# Nanobody variants against mouse Cadherin-13

The target was a cadherin domain of Cadherin-13 from Mus musculus: YPDPMMVTKQENISVGSVLLTVNATDPDSLQHQTIRYSIYKDPAGWLSINPINGTVDTTAVLDRESPFVHNSVYTALFLAIDSGNPPATGTGTLLITLEDINDNAPVI

The starting nanobody, numbered sequentially rather than by an antibody scheme, was: QVQLQESGGGLVQAGGSLRLSCAASGQTDSLLSTGWFRQAPGKEREFVALIFDIIGETYYADSVQGRFTISRDNAETTVYLQMNSLKPEDTAVYYCAARRLGYHRKSDYWDYWGQGTQVTVSS

Computed backbone of the complex, before any changes:
Amino acid sequence: YPDPMMVTKQENISVGSVLLTVNATDPDSLQHQTIRYSIYKDPAGWLSINPINGTVDTTAVLDRESPFVHNSVYTALFLAIDSGNPPATGTGTLLITLEDINDNAPVI
Amino acid sequence: QVQLQESGGGLVQAGGSLRLSCAASGQTDSLLSTGWFRQAPGKEREFVALIFDIIGETYYADSVQGRFTISRDNAETTVYLQMNSLKPEDTAVYYCAARRLGYHRKSDYWDYWGQGTQVTVSS
């Protein structure tokens, strides 16, 4: 699971919008068929992840000017946890590039 | 680099309690999870308990479920194993282990190990 997962979204997307679906790609660590996903680090508290299918949603309006956004990129970490005991885990990095709203609209 | 130091082992009568500590030092901000393992003489090392350092979820071996509690001090790098209702079969050397963030090969799942602390439960 070496590479970050990346998505580009406009910052004004509505709360509850789907950003992407992640999956576990580290077969060396994860050996059991049942995988649960969890947010590990989400500094601004903007994200939720479906534990069954890995779908990442917004829980707040994304803000390109937030102190947690660097070079228009918001970084979060997630876990994939298998059904073993002890569970095997994989980690992944999610990079969300935030685009400006179209500021070229004519002034009325 | 992280170093782990166990403490709190000793001799205790059956039915008694002990609390083990695992103190982590060094570059501890990269740790994902901390766990306890044990090894009795002539047996393979076995899983006891695990906690995810930030999210706080815990997991236990069936043999200790309901008797042992793993916990972590808030903002501290110390993990505890509270062992209640101890039995002679709990006698073992107890090892603390930690996993850091990032990719791991299957054979190196746990990155750091302590030296172990002896727990002896007499009948």

All structures and outcomes below were computed rather than measured, and they remain unverified predictions.

## The CDR2 and CDR3 loops

The first variant combined Ile54Asn in the nanobody's CDR2 with Tyr109Ser in CDR3. The template, meaning the best design so far, was the starting sequence, which had no reliable placement on the target and thus no assignable contacts. Following these swaps, predicted binding was essentially unaltered. Asn54 lay against target Tyr40 and hydrogen-bonded to its backbone, while Ser109 made no lasting contact. This foothold brought no clear benefit, and the template was retained.

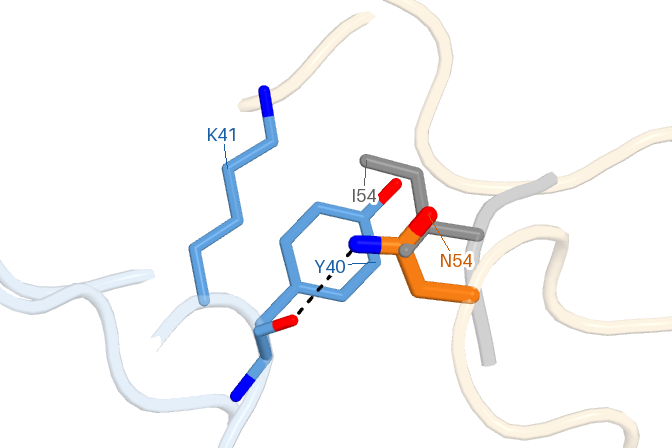
Ile54Asn near target Tyr40 and Lys41, with the old side chain in gray, the new one in orange and target residues in blue. The close-ups each come from a single predicted structure, whose polar contacts are dashed; the description keeps to bonds found in a majority of the models.

Tyr59Thr in CDR2 was paired with Lys106Tyr in CDR3, neither original residue having a known partner. Relative to the template, the pair weakened the predicted association and was discarded. The variant could not be placed with confidence either, so no contact explained the loss.

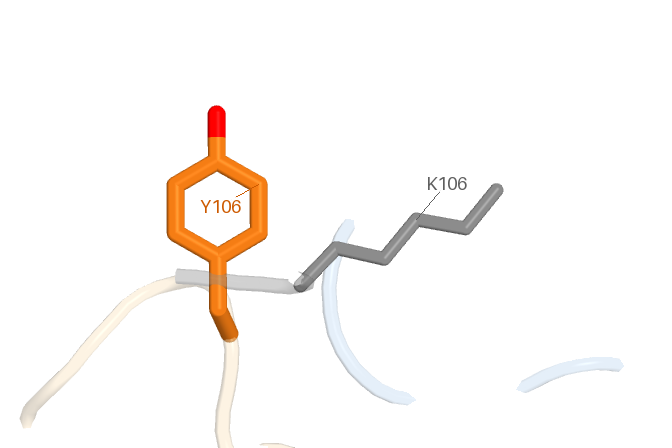
Lys106Tyr, with the old binder laid onto the new pose and no target residue close enough to be drawn.

Gly102Leu put a branched side chain on a flexible CDR3 position with no defined contacts. The variant offered no real gain or loss in modelled binding and was set aside. Its position on the target remained uncertain.

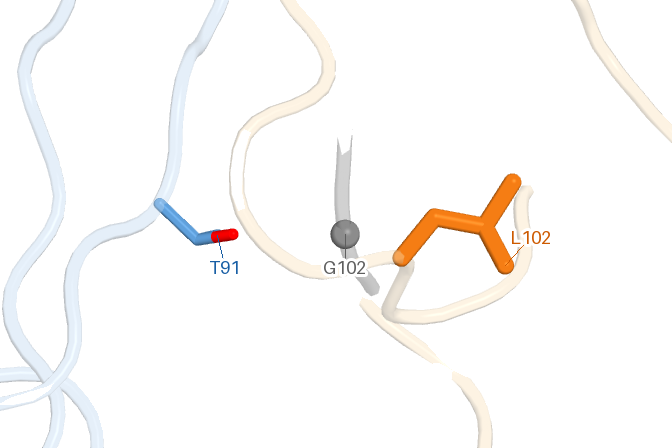
Gly102Leu beside target Thr91.

Ile55Tyr in CDR2 and Leu101Met in CDR3 replaced branched aliphatic residues whose partners were unknown. Following these swaps, computed binding was reduced, and the template stood. No dependable pose emerged to show whether the added ring or the more flexible methionine was responsible.

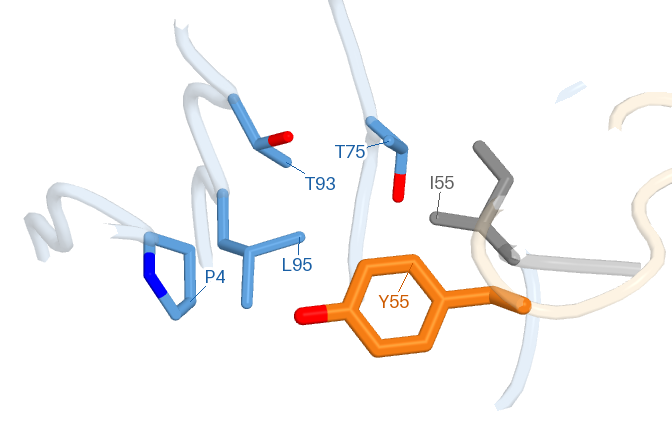
Ile55Tyr with target Pro4, Thr75, Thr93 and Leu95, the old binder laid onto the new pose.

Leu50Val shortened a CDR2 side chain that likewise had no assigned contacts. Relative to the template, it weakened the expected association and was not kept. Leucine may have offered useful reach, but the docking was too uncertain to show this.

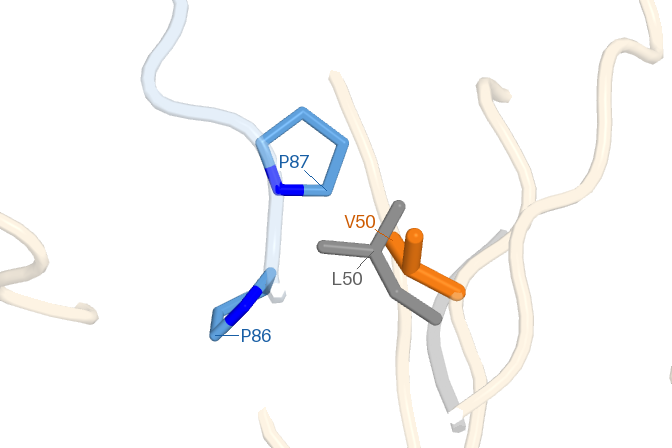
Leu50Val near target Pro86 and Pro87.

Arg99Tyr exchanged a long, positively charged CDR3 residue, also without established partners, for a neutral aromatic one. The variant was dropped, as it was predicted to bind worse. Arginine's reach or hydrogen-bond donors may have mattered, although no trustworthy geometry supported that reading.

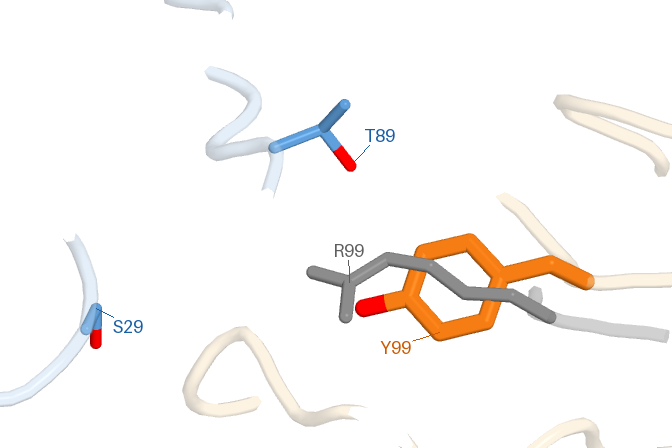
Arg99Tyr near target Ser29 and Thr89.

Ile55Val trimmed a CDR2 side chain, and Tyr103Phe removed a hydroxyl in CDR3, both at sites with unresolved contacts. Following these conservative swaps, modelled binding was reduced, and neither was adopted. The complex remained poorly defined and gave no explanation.

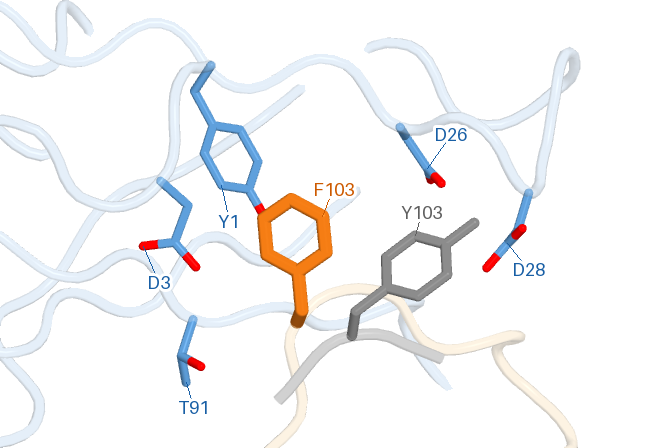
Tyr103Phe with target Tyr1, Asp3, Asp26, Asp28 and Thr91.

Asp53His removed a negative charge from CDR2, and Tyr103Ser removed a ring from CDR3, again where no contacts could be assigned. Relative to the template, the pair strengthened the predicted association, and this variant became the new template. The nanobody now adopted a discernible pose, with His53 grazing target Tyr40 and Ser103 lightly touching target Thr89 and Thr91. Such faint contacts suggested an indirect benefit, perhaps less repulsion from an acidic target or more room for CDR3, but neither swap could be credited alone.

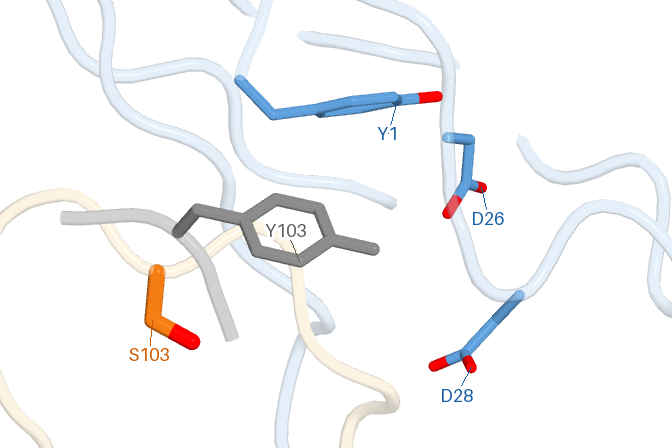
Tyr103Ser near target Tyr1, Asp26 and Asp28.

## Binder position 106 and the surrounding interface

Lys106Leu replaced a CDR3 lysine that rested against target Asp28. The variant was predicted to bind better and was kept as the template. Leu106 settled among target Ala24, Asp26, Ile35, Ala80, Ile81, Asp82, Ala88 and Thr89. The backbones of binder Ser103 and His104 gained hydrogen bonds to that of target Thr91, and the backbone of binder Ile54 bonded to target Tyr40. Binder Phe52 and Ser107 lost contact with target Pro87 and Ala88, respectively. Leucine probably entered a partly hydrophobic hollow where a charged lysine would be costly to bury, drawing CDR3 against the target strand.

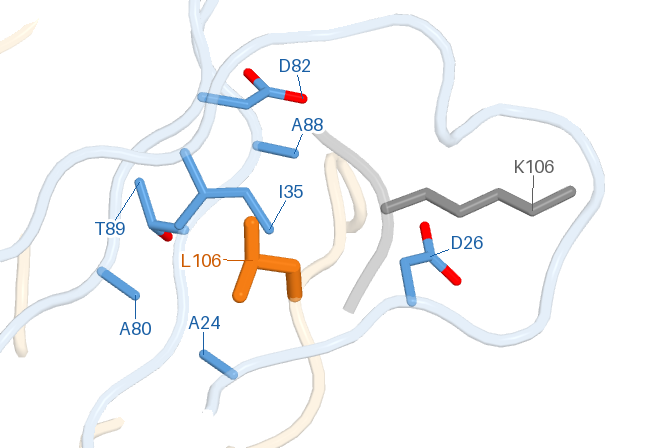
Lys106Leu among target Ala24, Asp26, Ile35, Ala80, Asp82, Ala88 and Thr89, the old binder laid onto the new pose.

Phe52Asp and Leu101Ile were introduced together. In the template, Phe52 of CDR2 covered target Leu79, Ile81 and Thr89, while Leu101 of CDR3 leaned on target Tyr40 and Thr91. Following the swaps, predicted binding was sharply reduced, and they were rejected. The nanobody no longer had a reliable placement. A carboxylate would be poorly suited to the largely nonpolar patch beneath Phe52, though the altered branching at position 101 may also have contributed.

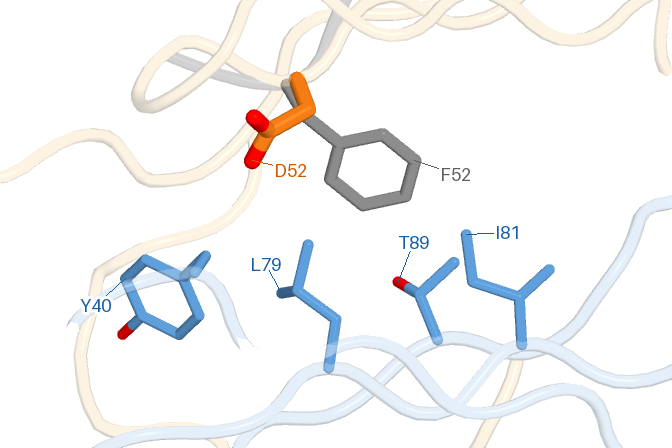
Phe52Asp with target Tyr40, Leu79, Ile81 and Thr89.

Leu101Ala shortened the same leucine beside target Tyr40 and Thr91, while Ser103Ile altered a residue whose backbone paired with that of target Thr91. Relative to the template, the combination greatly weakened the computed association and was discarded. The pose became indeterminate. Lost packing at position 101, crowding at position 103, or both could have dislodged the loop.

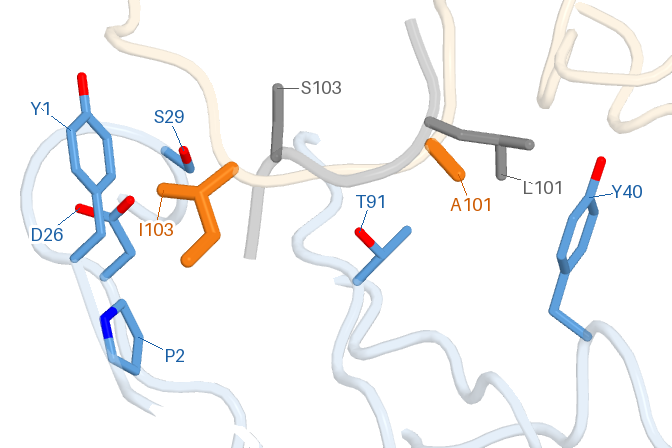
Ser103Ile and Leu101Ala with target Tyr1, Pro2, Asp26, Ser29, Tyr40 and Thr91.

Phe52Ser removed the ring over target Leu79, Ile81 and Thr89, and Ser107Tyr enlarged a CDR3 residue that formed a main-chain hydrogen bond with target Thr89. The variant was expected to bind far worse and was dropped. No credible docking remained. Both polar replacements of Phe52 had thus accompanied large losses, consistent with a need for hydrophobic cover there, but a tyrosine at position 107 might equally have obstructed backbone pairing.

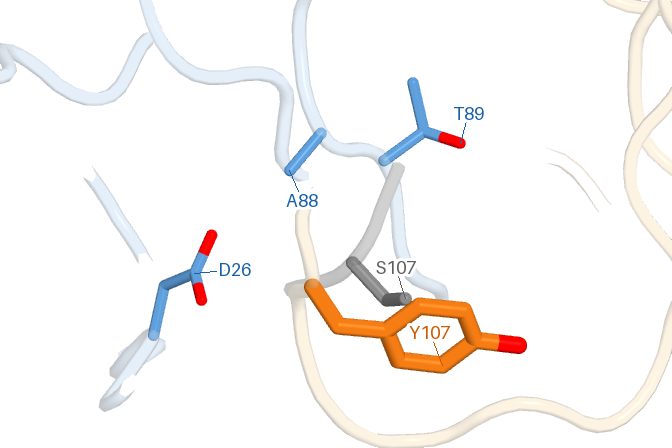
Ser107Tyr near target Asp26, Ala88 and Thr89.

Ile55Met and Arg105Gln changed residues lying against target Tyr40 and Pro27, respectively. Following these swaps, modelled binding was reduced, so the template was unchanged. Gln105 still met target Pro27, but Met55 contacted target Leu79 instead of Tyr40, and the backbone of binder Ile54 lost its hydrogen bond to Tyr40. A loosened hold by CDR2 was one plausible cause, and the removal of a positive charge near the target's acidic loop was another.

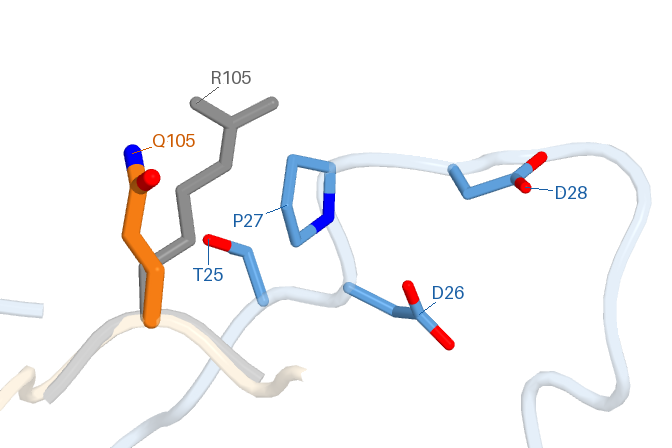
Arg105Gln beside target Thr25, Asp26, Pro27 and Asp28.

## Binder positions 33 and 104

Ser33Ile changed a CDR1 residue with no persistent target contact. It was combined with His104Phe in CDR3, where the histidine lay against target Tyr1 and Asp3 and paired through its backbone with target Thr91. Relative to the template, the swaps greatly strengthened the predicted association, and both were carried forward.

Ile33 only brushed target Thr89. Phe104, however, sat among target Met5, Val22, Ala24, Phe78, Ala80, Gly90, Thr91 and Gly92, with main-chain hydrogen bonds to target Thr25 and Thr91. Binder Leu32 gained contact with target Thr89, binder Arg99 moved its hydrogen bond from the backbone of target Thr89 to that of Pro87, and binder Leu106 left target Ala24. Burial of a nonpolar ring in a hydrophobic pocket was the likeliest reason for the gain, although His104Phe was not tested alone.

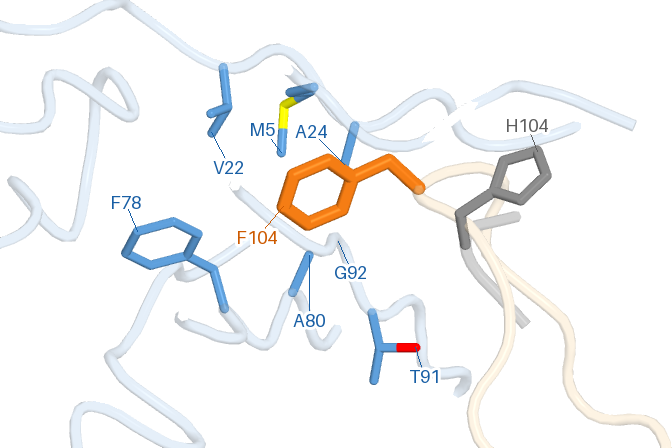
His104Phe with target Met5, Val22, Ala24, Phe78, Ala80, Thr91 and Gly92.

Ile33Val shortened the CDR1 residue that skimmed target Thr89. The variant showed no appreciable gain or loss in computed binding, and the template kept its isoleucine. Val33 had no stable target contact, while binder Tyr59 gained a hydrogen bond to target Arg36. The light touch at position 33 therefore appeared dispensable.

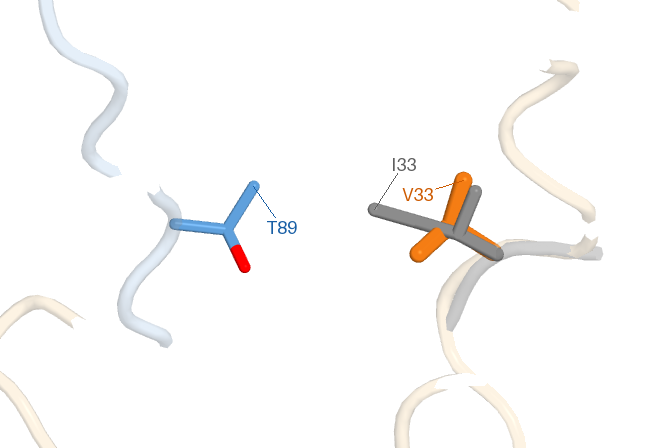
Ile33Val beside target Thr89.

Phe104Glu was combined with Leu106Phe. Phe104 had filled the pocket around target Met5, Val22 and Phe78, while Leu106 had contacted target Asp26, Ile35, Ile81, Asp82 and Ala88 through Gly90, and bonded backbone to backbone with target Thr25. Following the swaps, predicted binding was severely reduced, and both were rejected. Glu104 made only glancing contact with target Asp3 and Thr91. Phe106 occupied much the same hollow as leucine but lacked the bond to Thr25, and binder Phe52 regained target Pro87. The loss probably arose mainly because a charged glutamate could not replace the buried ring, though a cost from Phe106 was not excluded.

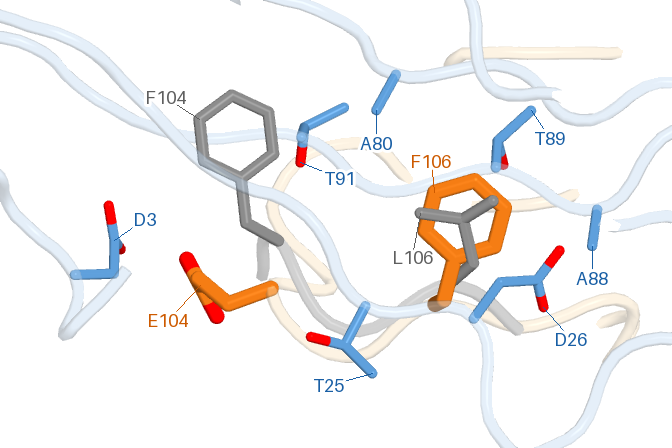
Leu106Phe and Phe104Glu with target Asp3, Thr25, Asp26, Ala80, Ala88, Thr89 and Thr91.

## CDR3 beside target Pro87, Ala88 and Thr89

Arg99Met replaced the arginine that hydrogen-bonded to target Thr89 and to the backbone of target Pro87. Relative to the template, it weakened the modelled association and was not adopted. Met99 scarcely reached Thr89, and binder Leu32 lost its contacts with target Leu79 and Thr89. Together with the earlier tyrosine variant, this suggested that length or bulk could not substitute for arginine's hydrogen-bonding guanidinium group.

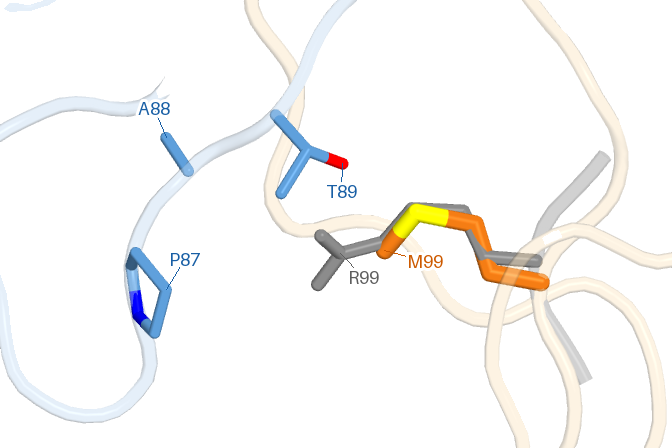
Arg99Met near target Pro87, Ala88 and Thr89.

Ile54Asn was revisited alongside Asp108Arg. Ile54 lay against target Tyr40 and Lys41, with a hydrogen bond from its backbone to Tyr40, and Asp108 of CDR3 rested on target Ala88. The variant was predicted to bind worse and was dropped. Both positions kept those contacts, Asn54 added a bond to the backbone of target Tyr40, and Arg108 formed salt bridges with target Asp28 and Asp82. Binder Leu106 gained target Ala80, binder Leu32 lost target Thr89, and binder Arg99 switched from the backbone of target Pro87 to that of Thr89. These contacts did not readily explain the decline, though new polar pairs may fail to repay the cost of displacing water.

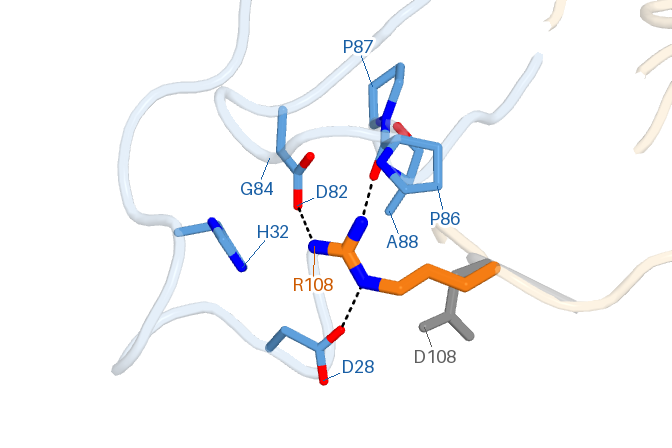
Asp108Arg with target Asp28, His32, Asp82, Gly84, Pro86, Pro87 and Ala88.

Leu106Pro replaced the leucine that occupied the hollow near target Ile35 and Ala88 and paired with the backbone of target Thr25. Following this swap, expected binding was reduced, and leucine was retained. Pro106 touched only target Pro27. Binder Phe104 shifted from target Met5 toward Thr25 and Asp26, binder Gly102 took over from Ser103 in pairing with target Thr91, and binder Leu32 lost target Thr89. Proline, with its constrained ring and no backbone NH, probably both vacated the hollow and shifted the loop's register.

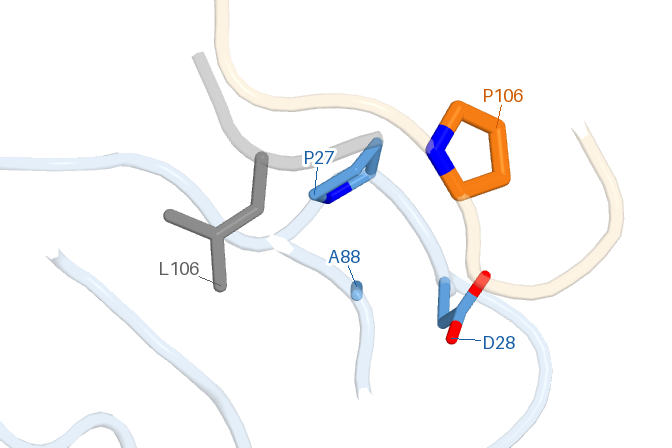
Leu106Pro near target Pro27, Asp28 and Ala88, the old binder laid onto the new pose.

## The complete interface

The best design carried Ser33Ile, Asp53His, Tyr103Ser, His104Phe and Lys106Leu. It was predicted to bind far better than the starting nanobody, with a moderately confident interface.

Its sequence was: QVQLQESGGGLVQAGGSLRLSCAASGQTDSLLITGWFRQAPGKEREFVALIFHIIGETYYADSVQGRFTISRDNAETTVYLQMNSLKPEDTAVYYCAARRLGSFRLSDYWDYWGQGTQVTVSS

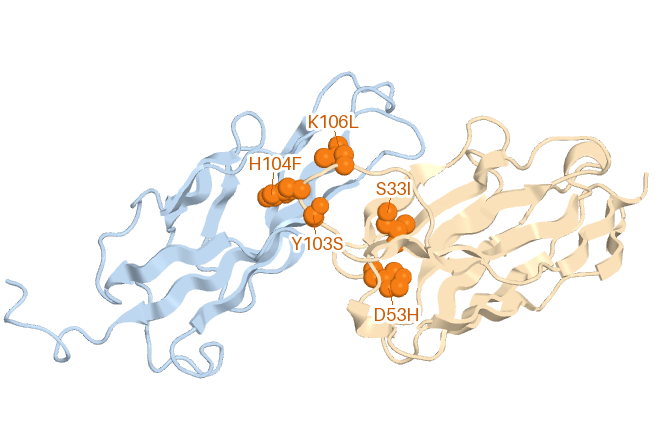
The whole final complex, with the target in pale blue, the binder in pale orange and the side chains that differ from the start as orange spheres.

The predictions favored a CDR3 that ran along the target's Thr89–Thr91 strand and buried nonpolar side chains beside it. Binder position 104 was best served by phenylalanine in the pocket lined by target Met5, Val22, Ala24 and Phe78, and position 106 by leucine near target Ile35 and Ala88. Small residues at binder positions 103 and 107 accompanied the backbone pairing with this strand, and position 99 favored arginine for its hydrogen bonds to target Pro87 and Thr89.

Around this core, the modelled interface used binder Phe52 over target Leu79, and binder Leu32, Ile54, Ile55 and Leu101 against target Tyr40. Binder Phe47, Leu50 and Tyr59 covered the target's Asn85–Pro87 loop, and binder Glu57 formed a salt bridge with target Arg36. Position 33 accepted isoleucine or valine.

The predictions argued against lysine or proline at binder position 106, tyrosine or methionine at 99, and valine at 50. With less certainty, because the swaps came in pairs, they also disfavored a charge at 104, polar residues at 52, replacement of Ile55 or Leu101, and bulk at 103 or 107. Overall, they favored filled hydrophobic pockets and intact backbone pairing over additional salt bridges.